A phenylalanine on one of the target's strands is the landmark of this site, with a free strand edge leading up to it and a patch of helices alongside. The target is an HTH arsR-type domain-containing protein from Bacilli, and the starting design is an 86-residue minibinder.

Target sequence: MEQTLKITNVLADPTRYHIYEYIAKKHKEVSVQEIADVFNIHPNVARLHLTKLEDVHMIVSETQKTGKGGRPSRLYRLSDEVIQLHFPFRDYQLLAKIAIQAMMKLGDAGKQALYETGKNFGKELVVQRIPHDQSPQQLTFAEKAAIVKEAAETAGFYPTFEYNEKEEKIYLQIFNCPFKEIALQTPEAVCQMHRAFLQGMFEVLFPNIELVEMENMTNGCDYCLYRASLT

Starting binder: VEEEEEEDIDFSEFKEEFLEELEEYDPSFADLFGYDDNTYTVSGVTLYFDDDSLSLRINQKYMNEASFEFLRFFVRFFRRYLRRRR

Structure prediction before any mutation:
């Protein structure tokens, strides 16, 4: 509750919000002086705004160490953290941990239930995006691939698709795993559930798909890579 | 702070008012959805409603112009709504 009010208060200032938006769009670090110049405000005012954004973990800062002498400068950039606000307070991360651990205690039956449930949620994301007056059989390969990509975007995966229609293969890169924090704690189960989720998404429009994991983000890569082969 | 009575908010009413004002503000947000009818997603920003709660998820890395507009609208609405109730 207090954290939700704190973040919304920080974001309520129009100048501070535009500073935040500027930093997000910049894709590079910014200095207090750059913000002061861009927004035509005194450096002390710019510093105050940046401090308030940092206090709620929306941006982070580091002192630049160039080794060339002179005064070190503090540079700001977007935080890598996902911000979650719940009103009233909810601890969905703890609930997810409890549920996954309970499923693991049920052995193979619990794992299968987790995988089947994840798969069904993946299917629903794609089904929602099929045009209401069309059947899957009326869609081209490219239209089907686009629908699955849009569903993955909605799920927050930030996907890229490369496809070879002649070979009937789709190469999917996923740059964000929405389950990352829990997957790192229980990687075998959560990563397999995540694959089941993806399998479900593809199966709606590509019934005989084989999904093969080629790279995994938990192994230090910046993305997960999958090959979906029509059989 | 003495805000011990915050749980008397009608989140169904909140959702209805939010969606009505959002549509008046920018009808292009009318087709936002995610996993179900209680989920509204704009690139990196997701708003979830329950009968007794709401949740906002901000994945800052993936925000675009529309998601910043949506988030700003939500923040202003949320703060205005809380002032009316208290």
């Amino acid at each position: 509750m207090e954290q939700t009010l704190k973040i919304t208060n920080v974001l309520a200032d129009p100048t501070r919000y535009h500073i935040y938006e500027y930093i997000a769009k910049k894709h590079k670090e910014v200095s207090v002086q750059e913000i002061a110049d861009v927004f035509n405000i005194h450096p002390n005012v710019a510093r105050l705004h940046l401090t308030k954004l940092e206090d709620v973990h929306m941006i982070v800062s580091e002192t630049q160490k160039t080794g060339k002498g002179g005064r070190p400068s503090r540079l700001y950039r977007l935080s890598d953290e996902v911000i979650q606000l719940h009103f009233p307070f909810r601890d969905y991360q703890l609930l997810a941990k409890i549920a996954i651990q309970a499923m693991m205690k049920l052995g193979d039956a619990g794992k299968q239930a987790l995988y089947e449930t994840g798969k069904n949620f993946g299917k629903e994301l794609v089904v929602q995006r099929i045009p209401h007056d069309q059947s899957p059989q009326q869609l081209t390969f490219a239209e089907k691939a686009a629908i699955v990509k849009e569903a993955a975007e909605t799920a927050g995966f930030y996907p890229t698709f490369e496809y070879n229609e002649k070979e009937e293969k789709i190469y999917l890169q996923i740059f964000n795993c929405p389950f990352k924090e829990i997957a790192l704690q229980t990687p075998e189960a959560v990563c397999q559930m995540h694959r089941a989720f993806l399998q479900g998404m593809f199966e709606v429009l590509f019934p005989n798909i084989e999904l093969v994991e080629m790279e995994n983000m938990t192994n230090g890569c910046d993305y997960c890579l999958y090959r979906a082969s029509l059989t | 702070v003495e805000e011990e009575e915050e749980e008397d908010i009608d989140f169904s009413e909140f959702k209805e008012e939010f969606l009505e004002e959002l549509e008046e503000y920018d009808p292009s947000f009318a087709d936002l959805f995610g996993y179900d009818d209680n989920t509204y997603t704009v690139s990196g920003v997701t708003l979830y409603f329950d009968d007794d709660s709401l949740s906002l998820r901000i994945n800052q890395k993936y925000m675009n112009e529309a998601s910043f507009e949506f988030l700003r609208f939500f923040v202003r609405f949320f703060r205005r709504y809380l002032r009316r109730r208290r």

The structures and outcomes described here are a model's predictions, and none has been verified by measurement.

That phenylalanine is the target's F87. The binder's third strand pairs with the target's backbone from I83 to F87, while its third helix lies across the target's helices, from T4 to K25. Each mutant is made from, and compared with, the best design so far, which we call the template. Edits always refer to the binder.

Could K61R strengthen binding to the target?

Result: No, binding is predicted to stay level. Neither lysine nor arginine makes steady contact with the target from this loop position, and the charge is unchanged. The template keeps its lysine.

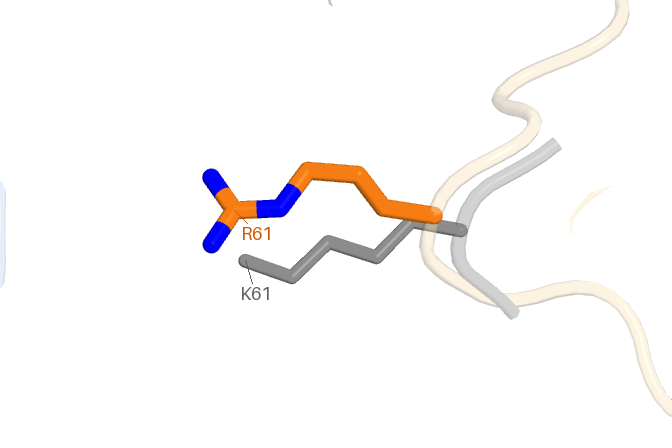
K61R, with no target residue near enough to draw; close-ups show the old side chain in gray, the new one in orange and target residues in blue. In every panel, a dashed line is a polar contact in that particular model; some don't hold up in repeat predictions, and the text doesn't count them.

How does L54F compare with the template in affinity?

Result: It is predicted to outperform the template. The leucine, on the pairing strand, rests against the target's F87 and hydrogen-bonds to it backbone to backbone. Phenylalanine keeps both contacts and also reaches the target's T4, so the larger ring probably fills spare room between strand and helix. The binder's N59 also gains contact with the target's Y158. L54F joins the template.

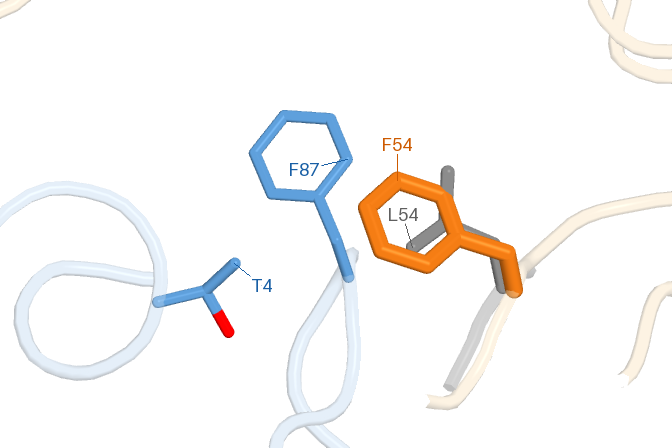
L54F with the target's T4 and F87.

Up, down or flat: what does F11L/R57S/F68L/R72K do to binding?

Result: Flat, by prediction. In the first helix, leucine at 11 holds the target's F87 but lets go of P88. Serine at 57 gives up arginine's packing against the target's V82 and Q84, and its hydrogen bond to Q84. In the third helix, leucine at 68 trades packing on the target's Y17 for K25, while lysine at 72 meets Y17 as arginine does. Gains and losses may cancel, and none of these edits is kept.

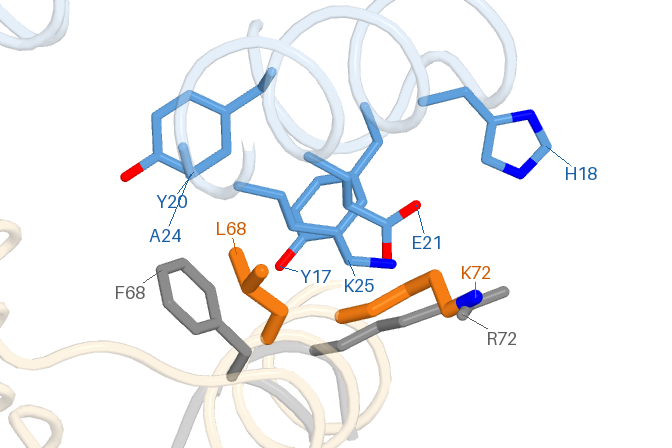
F68L and R72K with the target's Y17, H18, Y20, E21, A24 and K25.

Does N59E bind more tightly than the template?

Result: No, predicted binding is essentially unchanged. At the end of the pairing strand, asparagine touches the target's V82 and Y158 and hydrogen-bonds to N176. Glutamate keeps only V82, which suggests the other two contacts add little. The template stands.

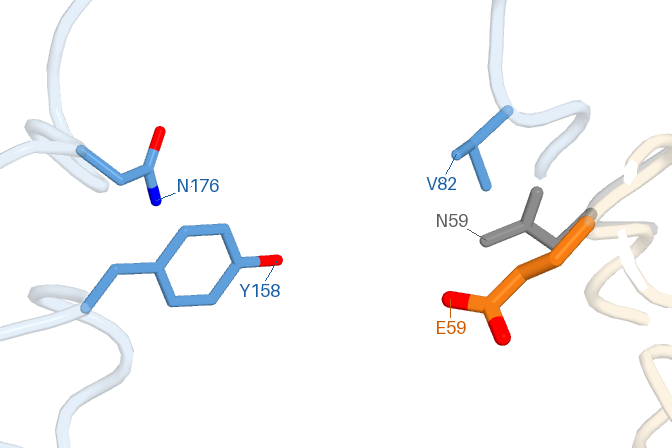
N59E with the target's V82, Y158 and N176.

Could E3Q/D50V/E65K/V75L tighten the interaction?

Result: No, it is predicted to reduce binding. Binder positions 3 and 50 hardly reach the target in either form. Lysine at 65 loses glutamate's salt bridge to the target's K25. Valine at 75 nestles against the target's T8, L11 and A12, whereas the longer leucine misses A12. Elsewhere, the binder's D52 loses its salt bridge to the target's R90, and the binder's F11 leaves the target's P88. No single edit can be blamed, and all four are dropped.

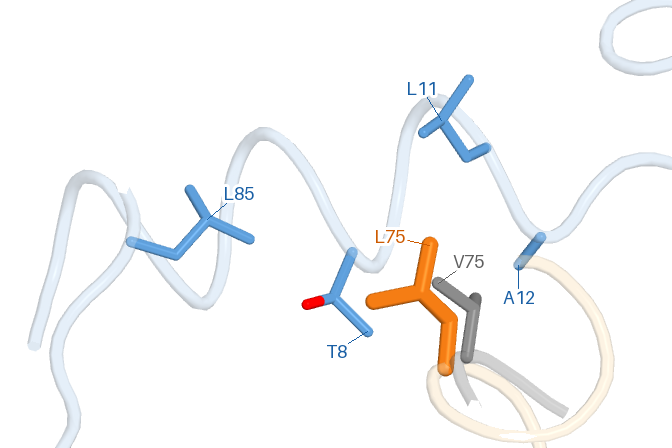
V75L with the target's T8, L11, A12 and L85.

Where does S55I stand against the template in affinity?

Result: It is expected to match the template closely. Serine on the pairing strand lies against the target's H86, and isoleucine adds contact with Q84. Branched side chains generally suit strands, but the extra contact brings no evident gain, so serine stays.

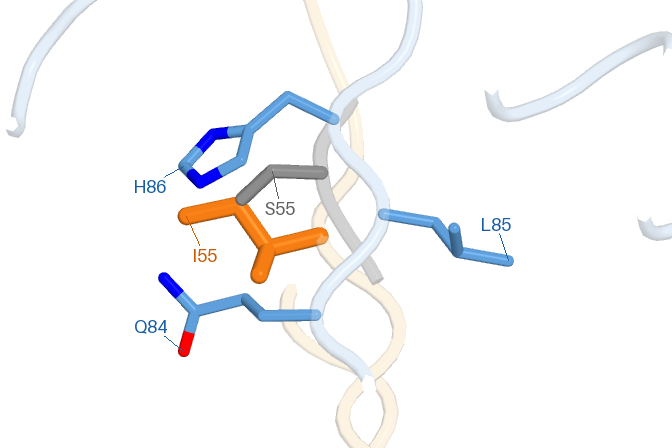
S55I with the target's Q84, L85 and H86.

Does S53T send binding up, down or nowhere?

Result: Down, the prediction says. Serine, at the start of the pairing strand, only grazes the target. Threonine's added methyl group brings it against the target's P88 and R90, but two binder residues lose out: D52 no longer forms its salt bridge with R90, and F11 comes away from P88. The new contacts seem to displace more useful ones, and the edit is discarded.

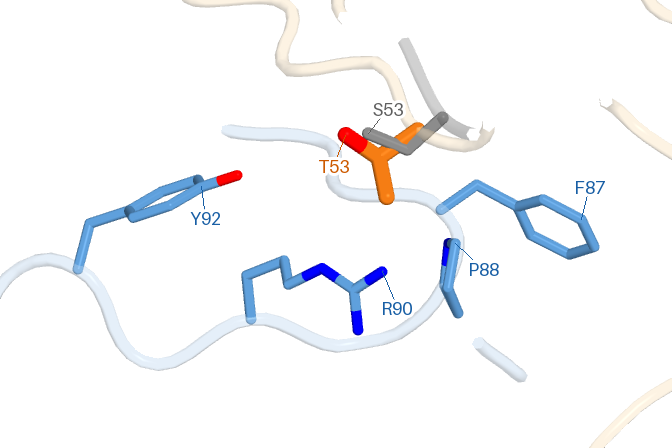
S53T with the target's F87, P88, R90 and Y92.

Is Q60L a tighter binder than the template?

Result: No, predicted binding is far weaker. From the loop after the pairing strand, glutamine hydrogen-bonds to the target's Y20 and to the backbone of its M58, S79 and E81, while packing among its Y20, M58, L78 and I83. Leucine can make none of those bonds and touches only Y20 and L78. This pocket appears to need a polar group to satisfy its backbone, so the template keeps glutamine.

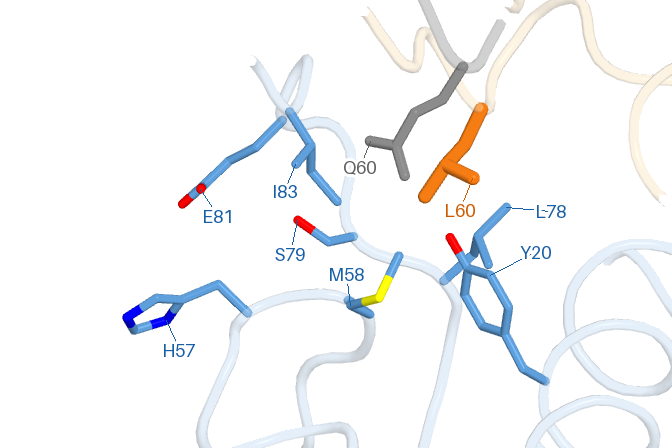
Q60L with the target's Y20, H57, M58, L78, S79, E81 and I83.

Might E65L improve binding?

Result: No, computed binding holds steady. Glutamate in the third helix forms a salt bridge with the target's K25 but also sits near the like-charged E21. Leucine scarcely meets either, so attraction and repulsion may disappear together. The edit is not adopted.

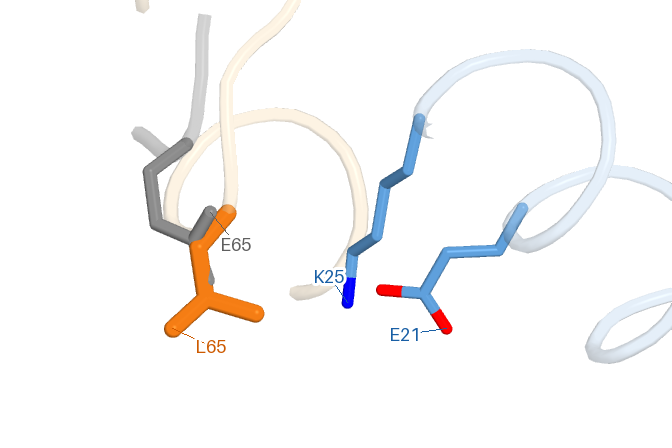
E65L with the target's E21 and K25.

How does the affinity of L82M compare with the template's?

Result: The two are predicted to be closely matched. Late in the third helix, leucine just brushes the target's L5 and F87. The more flexible methionine settles against F87, apparently too marginal a gain to matter. Leucine remains.

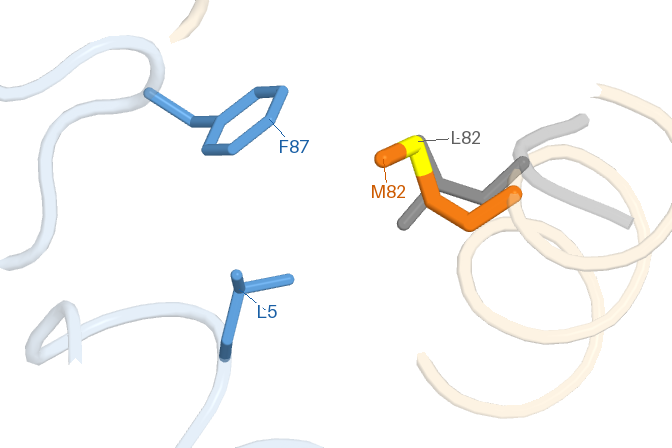
L82M with the target's L5 and F87.

Up, down or flat for R79T?

Result: Flat, as modelled. Arginine reaches from the third helix to lie along the target's T8 and N9, hydrogen-bonding to N9 and to the backbone of L5. The short threonine gives up these contacts at no clear cost, perhaps because exposed hydrogen bonds gain little over bonds to water. The template is unchanged.

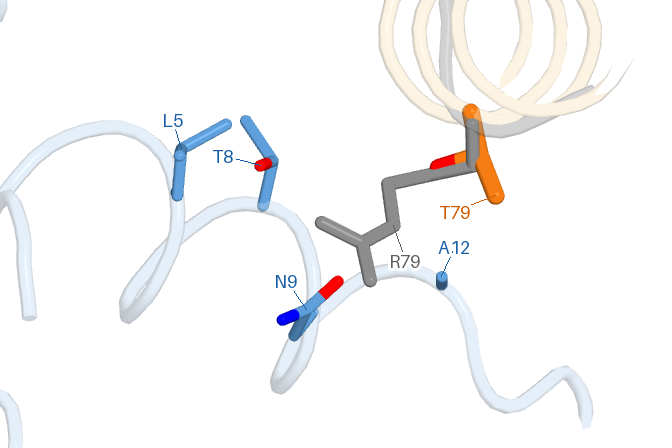
R79T with the target's L5, T8, N9 and A12.

Does K61E/Y62K/E65D/F78W hold the target more tightly than the template does?

Result: No, modelled binding is about the same. Binder position 61 stays on the sidelines, and lysine at 62 abandons tyrosine's contacts with the target's Y158 and F175. Aspartate at 65 preserves the salt bridge to the target's K25. Tryptophan at 78 keeps phenylalanine's contacts with the target's L5, T8 and F87, losing T4. A larger ring seems tolerable there, at least in this combination, but nothing carries forward.

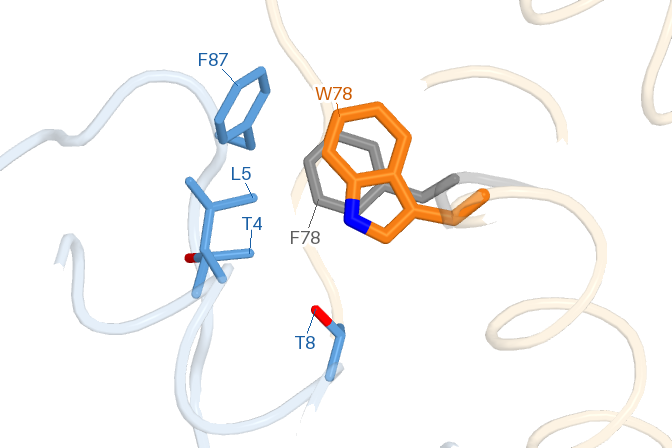
F78W with the target's T4, L5, T8 and F87.

Could L71Y boost binding?

Result: No, it is expected to reduce binding sharply. Leucine in the third helix sits against the target's Y17. Tyrosine leaves Y17 and reaches the target's L11, Y20 and M58 instead. The binder's Q60 then loses its packing on the target's M58 and its bond to the E81 backbone, and the binder's R72 loses its backbone bond to Y17. The bulky ring probably crowds the glutamine's pocket. Leucine is retained.

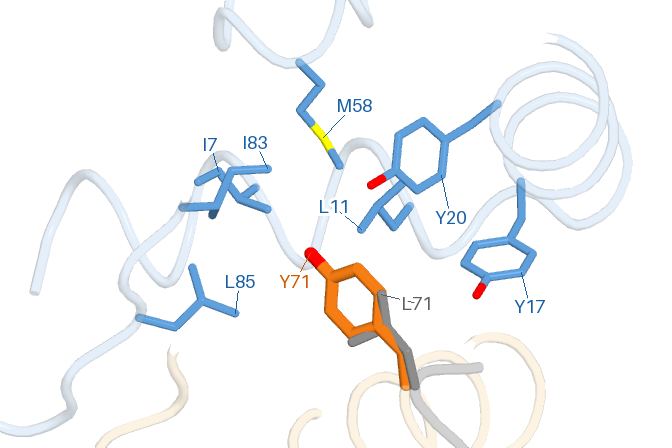
L71Y with the target's I7, L11, Y17, Y20, M58, I83 and L85.

How does R57H measure up to the template in affinity?

Result: It is predicted to be a close match. On the pairing strand, arginine lies over the target's V82 and Q84 and hydrogen-bonds to Q84. Histidine keeps only the packing against Q84, suggesting that neither the bond nor the full positive charge is essential. The template stays as it is.

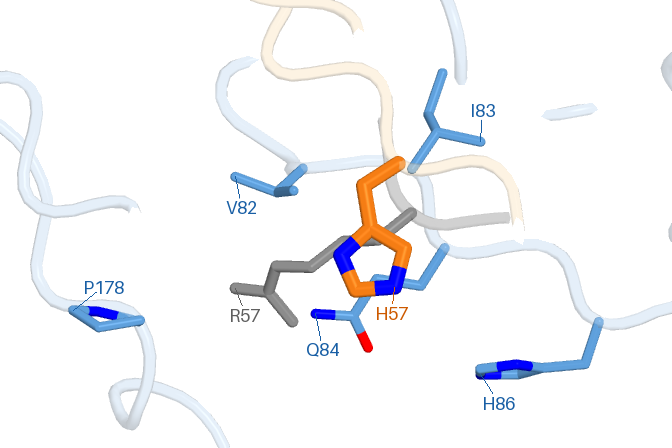
R57H with the target's V82, I83, Q84, H86 and P178.

Does binding go up, go down or stay flat with G34D/Y40I/L56M/F68L?

Result: Up, in the model. Binder positions 34 and 40 make no steady target contact before or after. Methionine at 56 keeps leucine's backbone pairing and packing with the target's L85. Leucine at 68 keeps the backbone bond to the target's Y17 and the packing against Y20, E21 and A24, while its side chain shifts from Y17 to K25. F68L also appears in an earlier mutant that comes out level, and the contacts do not reveal which edit helps here. All four join the template.

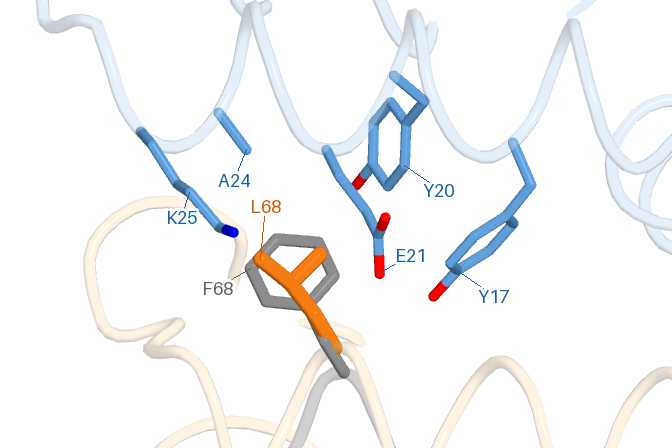
F68L with the target's Y17, Y20, E21, A24 and K25.

Does R79K bind the target more tightly than this template?

Result: No, binding is expected to be essentially unchanged. Lysine lies along the target's T8 and N9 as arginine does, with a hydrogen bond to N9 replacing those to T8 and the L5 backbone. As with threonine, the exact bonds here seem unimportant. Arginine stays.

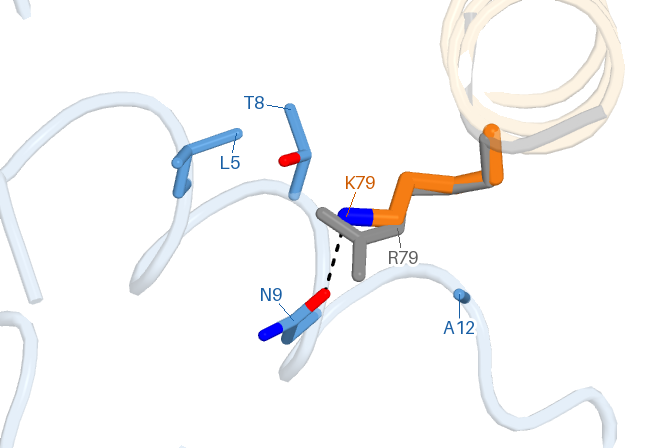
R79K with the target's L5, T8, N9 and A12.

Could M56Y/I58V/F78Y/R79N strengthen binding?

Result: No, it is predicted to weaken binding a great deal. Tyrosine at 56 still meets the target's L85 and extends to I7 and F87. Valine at 58 keeps the backbone pairing with the target's I83 but loses isoleucine's packing. Tyrosine at 78 retains only the target's T8, giving up T4, L5 and F87, and asparagine at 79 bonds only to the T8 backbone. The binder's F54 also leaves the target's T4. The hydrophobic core of the interface may be disrupted, though the edits cannot be judged separately. None is kept.

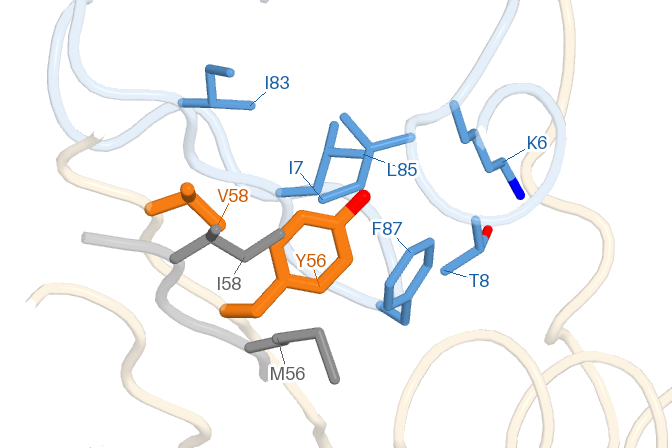
M56Y and I58V with the target's K6, I7, T8, I83, L85 and F87.

The best design overall carries G34D/Y40I/L54F/L56M/F68L. It is predicted to bind far better than the starting design, and the model is confident in its interface.

Final binder: VEEEEEEDIDFSEFKEEFLEELEEYDPSFADLFDYDDNTITVSGVTLYFDDDSFSMRINQKYMNEASLEFLRFFVRFFRRYLRRRR

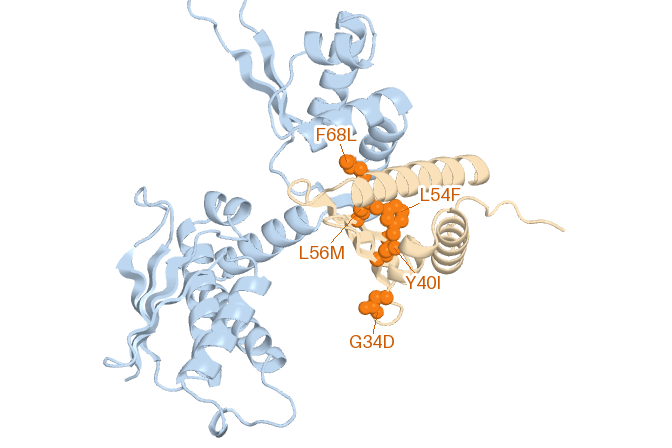
The final complex, with the target in pale blue, the binder in pale orange and the side chains that differ from the start as orange spheres.

What does this target want? The predictions favor a strand that pairs with the target's F87, L85 and I83 through hydrophobic residues at binder positions 54, 56 and 58. Phenylalanine improves on leucine at 54, and the best design has methionine and isoleucine at the other two. Just beyond them, glutamine at 60 supplies hydrogen bonds to the target's Y20 and nearby backbone.

On the binder's helix, the predictions favor leucine at 71 against the target's Y17. The best design also places leucine at 68 by the target's Y20 and A24, valine at 75 by its T8, L11 and A12, and phenylalanine at 78 by its F87, although none of these three is tested alone. Binder positions 55, 57, 59, 61, 65, 79 and 82 each accept a substitution with little predicted effect.

The edits the predictions warn against are a hydrophobic replacement for the glutamine at 60, a bulky ring at 71, and added bulk at 53, where serine leaves room for the binder's D52 to reach the target's R90. Extra contacts are a poor trade when they disturb those already in place.